# Side-chain changes in a nanobody against the manganese transport regulator

The site considered here, on the manganese transport regulator of Bacillota, mixed acidic and basic side chains with small nonpolar patches across helices, strands and loops. A binder had to cover those patches while accommodating charges of both signs and the polar backbone between them. All structures and binding effects described here were computed, and none was measured.

Target sequence: MTTPSMEDYIEQIYLLIEQKGYARVSDIADSLNVHPSSVTKMVQKLDKDAYLIYEKYRGLILTPQGKKMGKKLVERHALLERFLLNLGVDKDQAIRMLKALNIT

Starting nanobody: EVQLVESGGGLVQPGGSLRLSCTTSTSLSRFNLMGWYRQAPGKQRELVASIKRDGSTYYADSMKGRFTISRDNARNTVFLEMNNLTTEDTAVYYCNAFLVDPGGREYEYWGQGTQVTVSS

Modelled complex:
């Protein structure tokens, strides 16, 4: 299992907020198959780097910079996945290929 | 309506300094995050620096050591002090504020931009 990157976190947080209106640490951990403590550490880094705001009473909120990056990553992923599917790559293989490219 | 007004842009020689100001129509304490972005011709707008409500700051890597973001809460003003400027710093600089209300609604505000030109 590959360790999720900062971009993987931003992308997944963006998707969760779009789907549910919020992103909980437990939801992120489940989605990325990591321990909640790893999510907390990355969220703190993303907060420090101005991609999100993580405050005790307000929870996890993407900043405008975080939303822009998340949208770009989701769009890039969707475009590349569609391209691979059009070439005949099955969905599971396409997901694995895109994950490997994002990690390089 | 929240309004942001930038000032302090202009023409400066390489190696020079400028101080940008952004005055808001409301208390700075309302914003979760304020910051400066810039956009050079033909490039995407990029974050330069930001300051959180608690005063902690962030700088894009290329700005570290040369730029300083600060604020004066009493005057509702955020500053960007830019030192050792190069032609690469030529851009329109925008003030930005991000607010999340108690209901969770998000608001983003932009100033009109102020031109910074670094040229010999």
């Amino acid at each position: 299992m590959t360790t999720p990157s900062m971009e993987d976190y931003i992308e997944q947080i963006y998707l969760l907020i779009e789907q549910k209106g919020y992103a909980r640490v437990s939801d992120i951990a489940d989605s990325l198959n990591v321990h909640p403590s790893s999510v907390t550490k990355m969220v703190q880094k993303l907060d420090k780097d101005a991609y999100l705001i993580y405050e005790k009473y307000r929870g996890l909120i993407l900043t405008p910079q975080g939303k822009k990056m998340g949208k770009k990553l989701v769009e890039r992923h969707a475009l590349l996945e569609r391209f691979l599917l059009n070439l005949g790559v099955d969905k599971d293989q396409a997901i694995r290929m895109l994950k490997a490219l994002n990690i390089t | 309506e929240v309004q942001l007004v930038e000032s302090g842009g202009g023409l400066v020689q390489p190696g020079g300094s400028l101080r940008l100001s952004c005055t808001t129509s409301t208390s700075l304490s309302r914003f979760n995050l304020m910051g400066w972005y810039r956009q050079a011709p033909g490039k995407q707008r990029e974050l330069v620096a930001s300051i959180k409500r608690d005063g902690s700051t962030y700088y894009a890597d290329s700005m570290k050591g040369r730029f300083t973001i600060s604020r004066d809460n009493a005057r509702n003003t955020v500053f960007l002090e830019m030192n050792n400027l190069t032609t690469e710093d030529t851009a329109v600089y925008y003030c930005n504020a991000f607010l999340v209300d108690p209901g969770g609604r998000e608001y983003e505000y932009w100033g009109q931009g102020t031109q910074v030109t670094v040229s010999s």

Residues are numbered sequentially along each chain, without an antibody numbering scheme. Each trial was compared with the working design, the best one found up to that point.

## R53F

Versus the starting design, R53F was predicted to bind far worse. The binder's Arg53, in CDR2, had only grazed the target's Glu55, yet the phenylalanine variant had no reliable pose. So slight a contact did not explain the loss, although an aromatic ring may have suited this charged neighbourhood poorly.

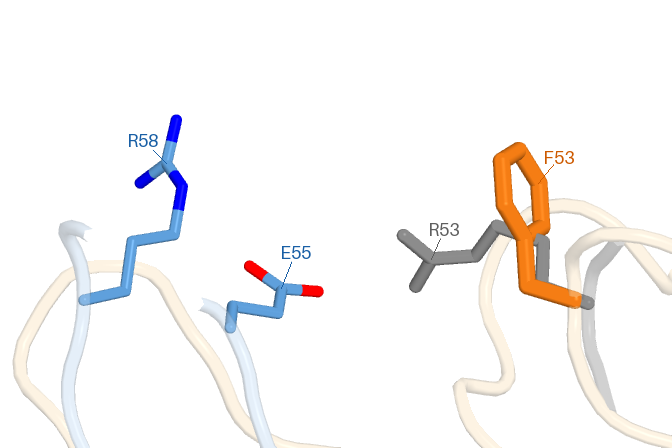
R53F near the target's Glu55 and Arg58, with the old side chain in gray, the new one in orange and target residues in blue. Each close-up shows one of several predicted models, with close polar atoms joined by dashes; the description keeps to bonds found in a majority of the models.

## V100Y/E108F

V100Y/E108F counted as a large setback for predicted binding. In CDR3, Val100 had rested against the target's Ile61 and hydrogen-bonded through its backbone to the target's Arg58, while Glu108 lay against the target's Pro64. With two bulky rings introduced together, the variant could not be placed confidently, and neither change could be blamed alone.

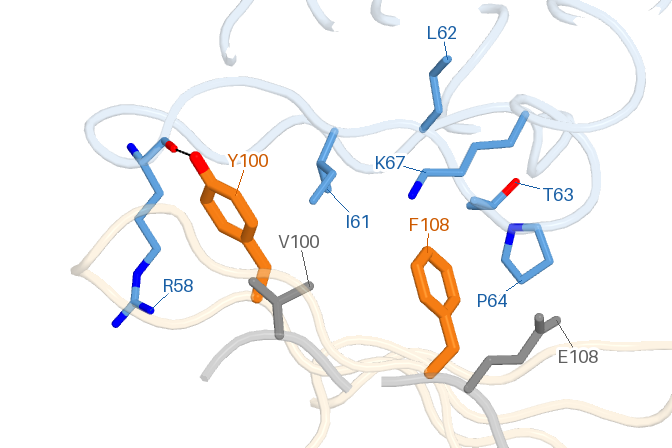
V100Y/E108F with the target's Arg58, Ile61, Pro64 and Lys67.

## D101N/E108D

D101N/E108D gave a much poorer binder in the model. The backbone of the binder's Asp101 had bonded to the target's Arg58. Removing this CDR3 charge while shortening the side chain that reached the target's Pro64 left no dependable pose, conservative though both changes were.

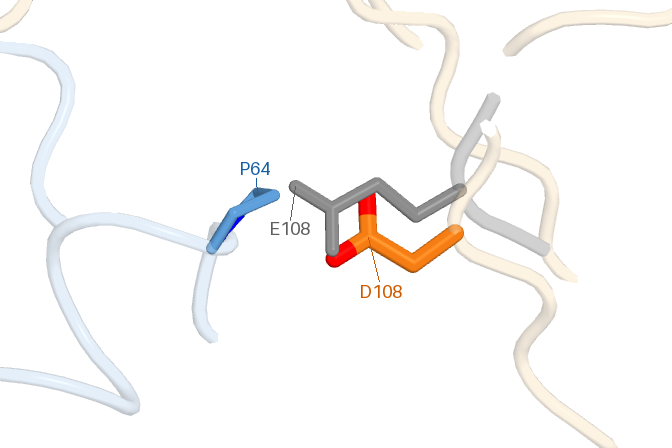
E108D beside the target's Pro64.

## N32D/Y58W

Under N32D/Y58W, predicted affinity rose, and the variant became the working design. In CDR1, Asn32 had only brushed the target's Ile53 and Glu55; aspartate formed a salt bridge with the target's Arg58, despite the like charge of Glu55 nearby. In CDR2, tryptophan kept the tyrosine's packing on the target's Asp49 and Ala50 and added a hydrogen bond to the Asp49 backbone. Together these gains apparently outweighed the loss of the backbone bond from the binder's Asp101.

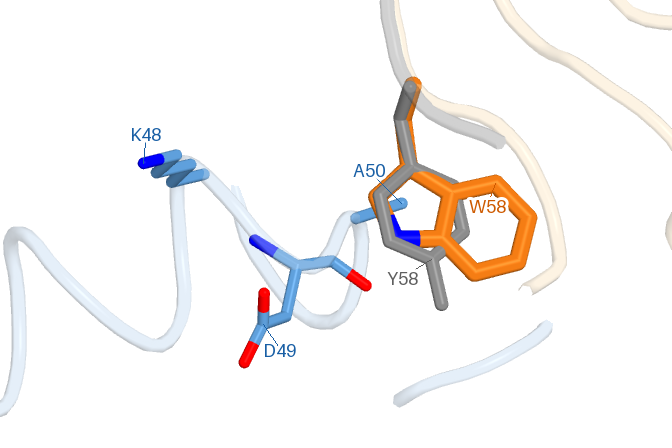
Y58W with the target's Lys48, Asp49 and Ala50.

## L99R

The L99R variant was expected to bind better and was carried forward. Neither leucine nor arginine at this CDR3 position held a steady contact with the target, so the contacts left the gain unexplained. An indirect effect on the loop was possible.

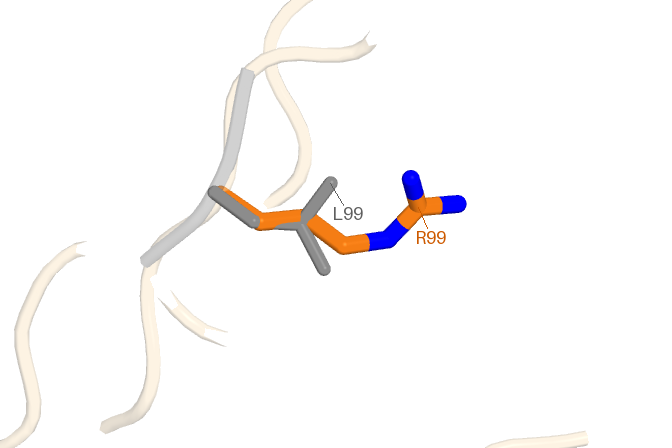
L99R, with no target residue close enough to be drawn.

## D32N/W58H

With D32N/W58H in place, the binder was modelled as holding the target more loosely. Asparagine traded the salt bridge to the target's Arg58 for a hydrogen bond to its Glu55. Histidine preserved the packing and bonded to the backbone of both Lys48 and Asp49 on the target, and the binder's Arg53 no longer lay close to the like-charged Arg58. The lost salt bridge was thus the likelier cause, though the changes were not separated.

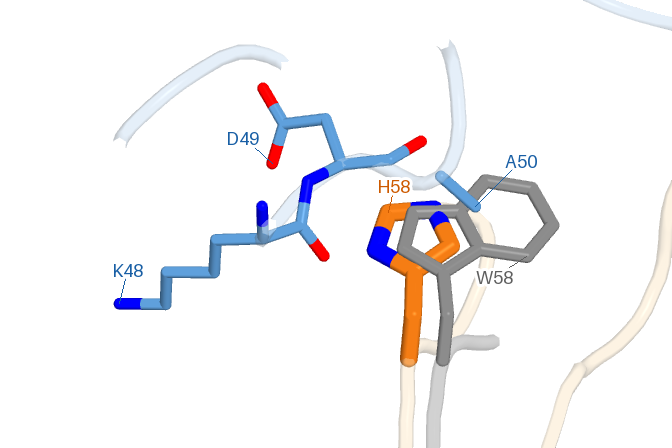
W58H with the target's Lys48, Asp49 and Ala50.

## L33F

Relative to the working design, L33F was predicted to bind far worse. Leu33, in CDR1, had sat against the target's Thr63, and phenylalanine yielded no trustworthy pose. The space there may have suited a branched aliphatic group better than a rigid ring.

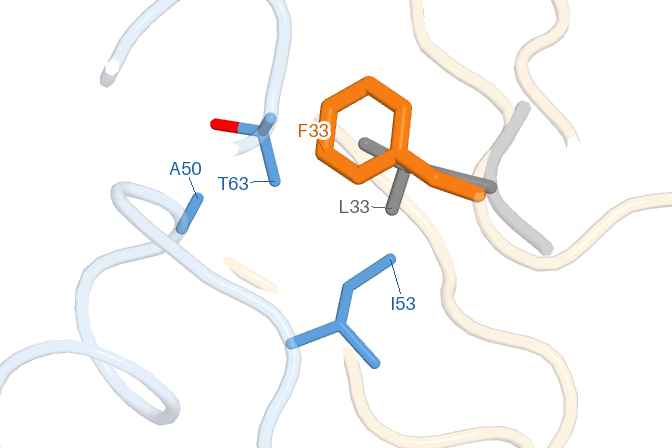
L33F with the target's Ala50, Ile53 and Thr63.

## K52Y/E106Q

K52Y/E106Q amounted to a heavy loss in computed binding. It removed the charges behind two salt bridges, from Lys52 in CDR2 to the target's Asp47 and from Glu106 in CDR3 to the target's Lys67. No convincing pose remained, and the trial could not apportion the damage.

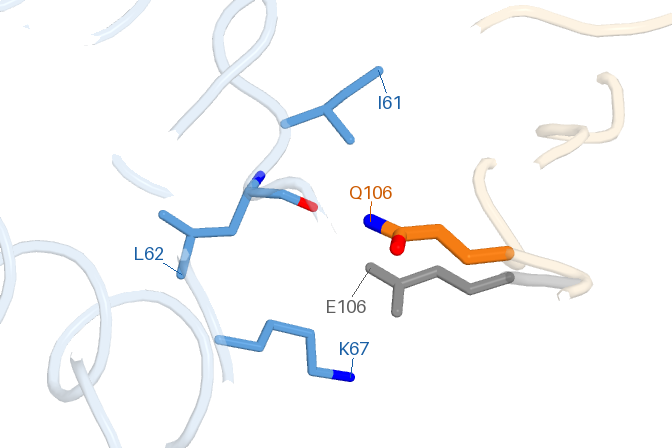
E106Q, laid onto the earlier design's pose, with the target's Ile61, Leu62 and Lys67.

## F98Y

F98Y produced a far weaker predicted binder. Phe98, in CDR3, had covered the target's Ile61, Thr63 and Pro64. Tyrosine bonded to the backbone of the target's Leu62 but lost Ile61, suggesting that the added hydroxyl displaced a well-seated ring. A new salt bridge from the binder's Arg53 to the target's Glu55, and packing of its Glu106 on the target's Lys67, did not compensate.

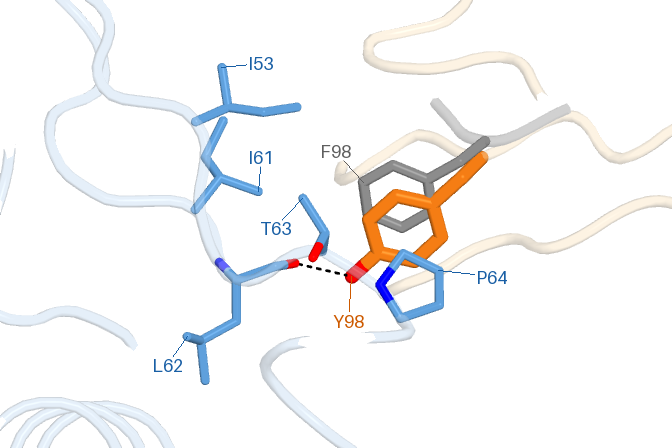
F98Y with the target's Ile61, Leu62, Thr63 and Pro64.

## E106R

Under E106R, computed affinity moved upward, and the change joined the working design. The charge reversal gave up the salt bridge with the target's Lys67 and put two positive groups close together. Arginine, however, lay along that lysine and hydrogen-bonded to the backbone of the target's Leu62 and Thr63. Its reach and multiple donors were probably worth more than an exposed ion pair.

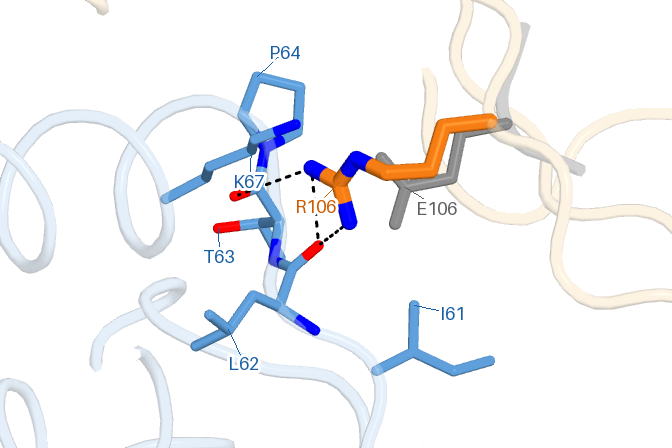
E106R with the target's Leu62, Thr63 and Lys67.

## K52F

The K52F variant was expected to bind much more weakly. The binder's Lys52 had paired with the target's Asp47 while lying against its Ile53. Phenylalanine offered nonpolar surface but no charge, and the pose became uncertain. As the only change, it pointed to a need for the salt bridge or for a slender side chain.

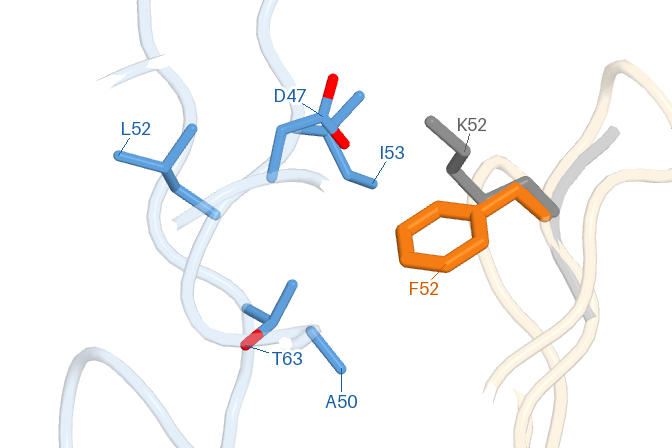
K52F, laid onto the earlier design's pose, with the target's Asp47, Ala50 and Ile53.

## F98L

Once F98L was introduced, modelled binding loosened. Leucine reached the target's Pro64 but neither Ile61 nor Thr63, and the binder's Trp58 lost its bond to the target's Asp49 backbone. The smaller side chain seemed unable to span the patch. Like tyrosine, it gave up Ile61, though at a smaller cost.

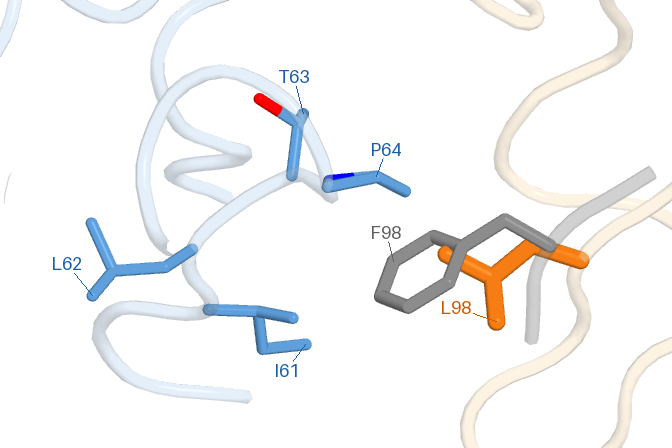
F98L with the target's Ile61, Thr63 and Pro64.

## L33F with Arg106 present

Against the updated working design, L33F was again predicted to bind far worse. This time the ring was seen resting on the target's Thr63, as leucine had. The binder's Arg106, however, lost both its bond to the Thr63 backbone and its packing on the target's Lys67, suggesting that the extra bulk disturbed neighbouring contacts.

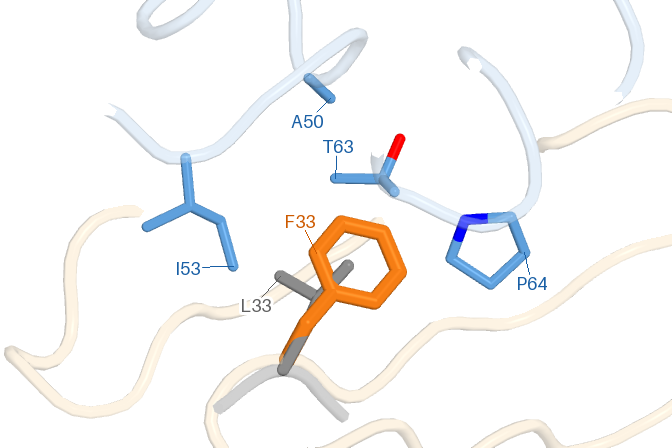
L33F with the target's Ala50, Ile53, Thr63 and Pro64.

## R106Y

R106Y was a large step back in predicted binding. Tyrosine retained the packing on the target's Lys67 and the bond to its Leu62 backbone, but not the bond to Thr63. Relieving the like-charge pairing did not rescue it, and a single hydroxyl was presumably a poor substitute for arginine's several donors.

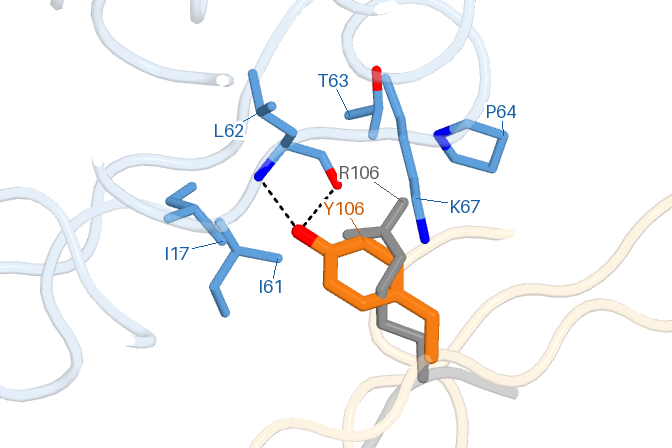
R106Y with the target's Leu62, Thr63 and Lys67.

## V100W

V100W made a much worse binder in the model. Tryptophan kept valine's contacts and also reached the target's Ile53, but the pose shifted. The binder's Lys52 gained contacts with the target's Ala50 and Asp47 backbone, while its Asp54 approached the like-charged Asp47 and its Trp58 lost hold of the target's Asp49 and Ala50. The large ring appeared to lever the binder out of position.

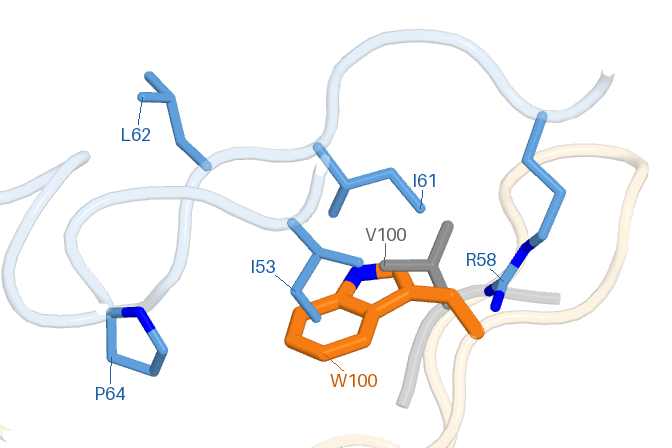
V100W with the target's Ile53, Arg58 and Ile61.

## D32I

Under D32I, predicted affinity fell sharply. Isoleucine could not replace the aspartate's salt bridge to the target's Arg58, and no clear pose emerged. Together with D32N/W58H, this suggested that an acid here was useful despite the target's nearby Glu55.

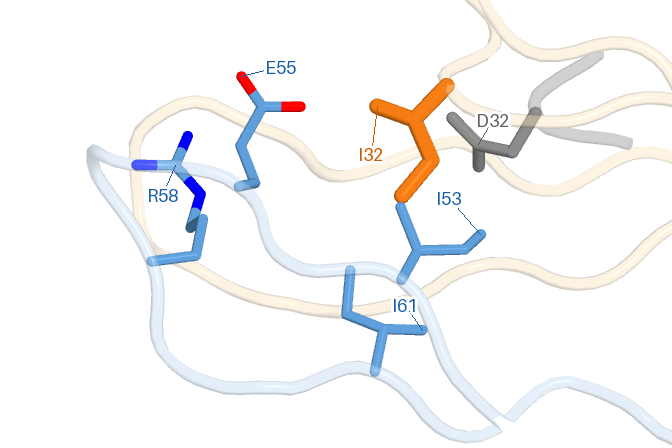
D32I with the target's Ile53, Glu55, Arg58 and Ile61.

## W58P

The W58P variant was expected to bind about as well as the working design, which kept its tryptophan. Proline gave up the hydrogen bond and packing at the target's Asp49 and leaned on its Lys48 and Ala50 instead. Neither a large ring nor that bond therefore seemed essential.

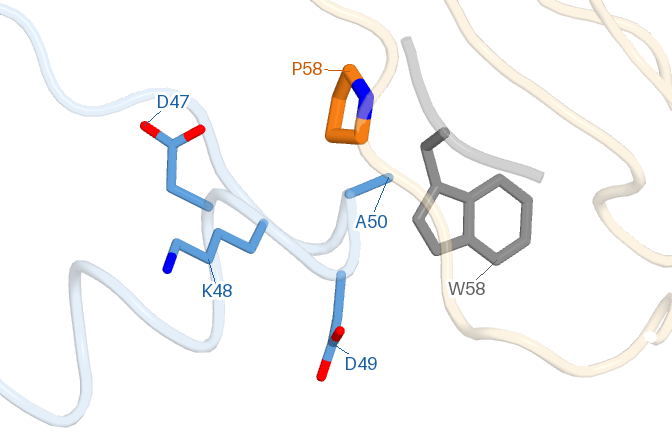
W58P with the target's Asp47, Lys48, Asp49 and Ala50.

## What the target wanted from a binder

The best design carried N32D/Y58W/L99R/E106R. It was predicted to bind far better than the starting nanobody, with an interface modelled at moderate confidence.

Final sequence: EVQLVESGGGLVQPGGSLRLSCTTSTSLSRFDLMGWYRQAPGKQRELVASIKRDGSTWYADSMKGRFTISRDNARNTVFLEMNNLTTEDTAVYYCNAFRVDPGGRRYEYWGQGTQVTVSS

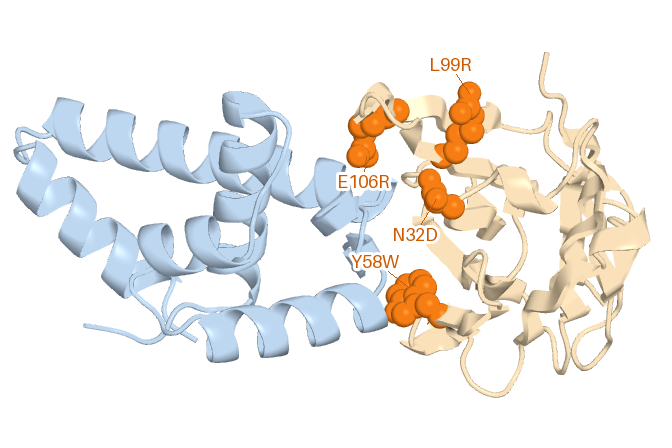
The final complex, with the target in pale blue, the binder in pale orange and side chains differing from the start as orange spheres.

The predictions favored a closely fitted nonpolar centre, with the binder's Phe98 spanning the target's Ile61, Thr63 and Pro64, flanked by the modest aliphatic side chains of Leu33 and Val100. Around it, they favored an acid at binder position 32 for the target's Arg58, a lysine at 52 for its Asp47, and an arginine at 106 for the backbone of its Leu62 and Thr63. Arginine was also preferred at binder positions 53 and 99, for reasons the contacts did not reveal, while position 58 accepted either tryptophan or proline.

The changes to avoid, on these predictions, were larger rings at binder positions 33 and 100, a hydroxyl or a smaller side chain at 98, and aromatic or aliphatic replacements for the charged residues at 32, 52, 53 and 106.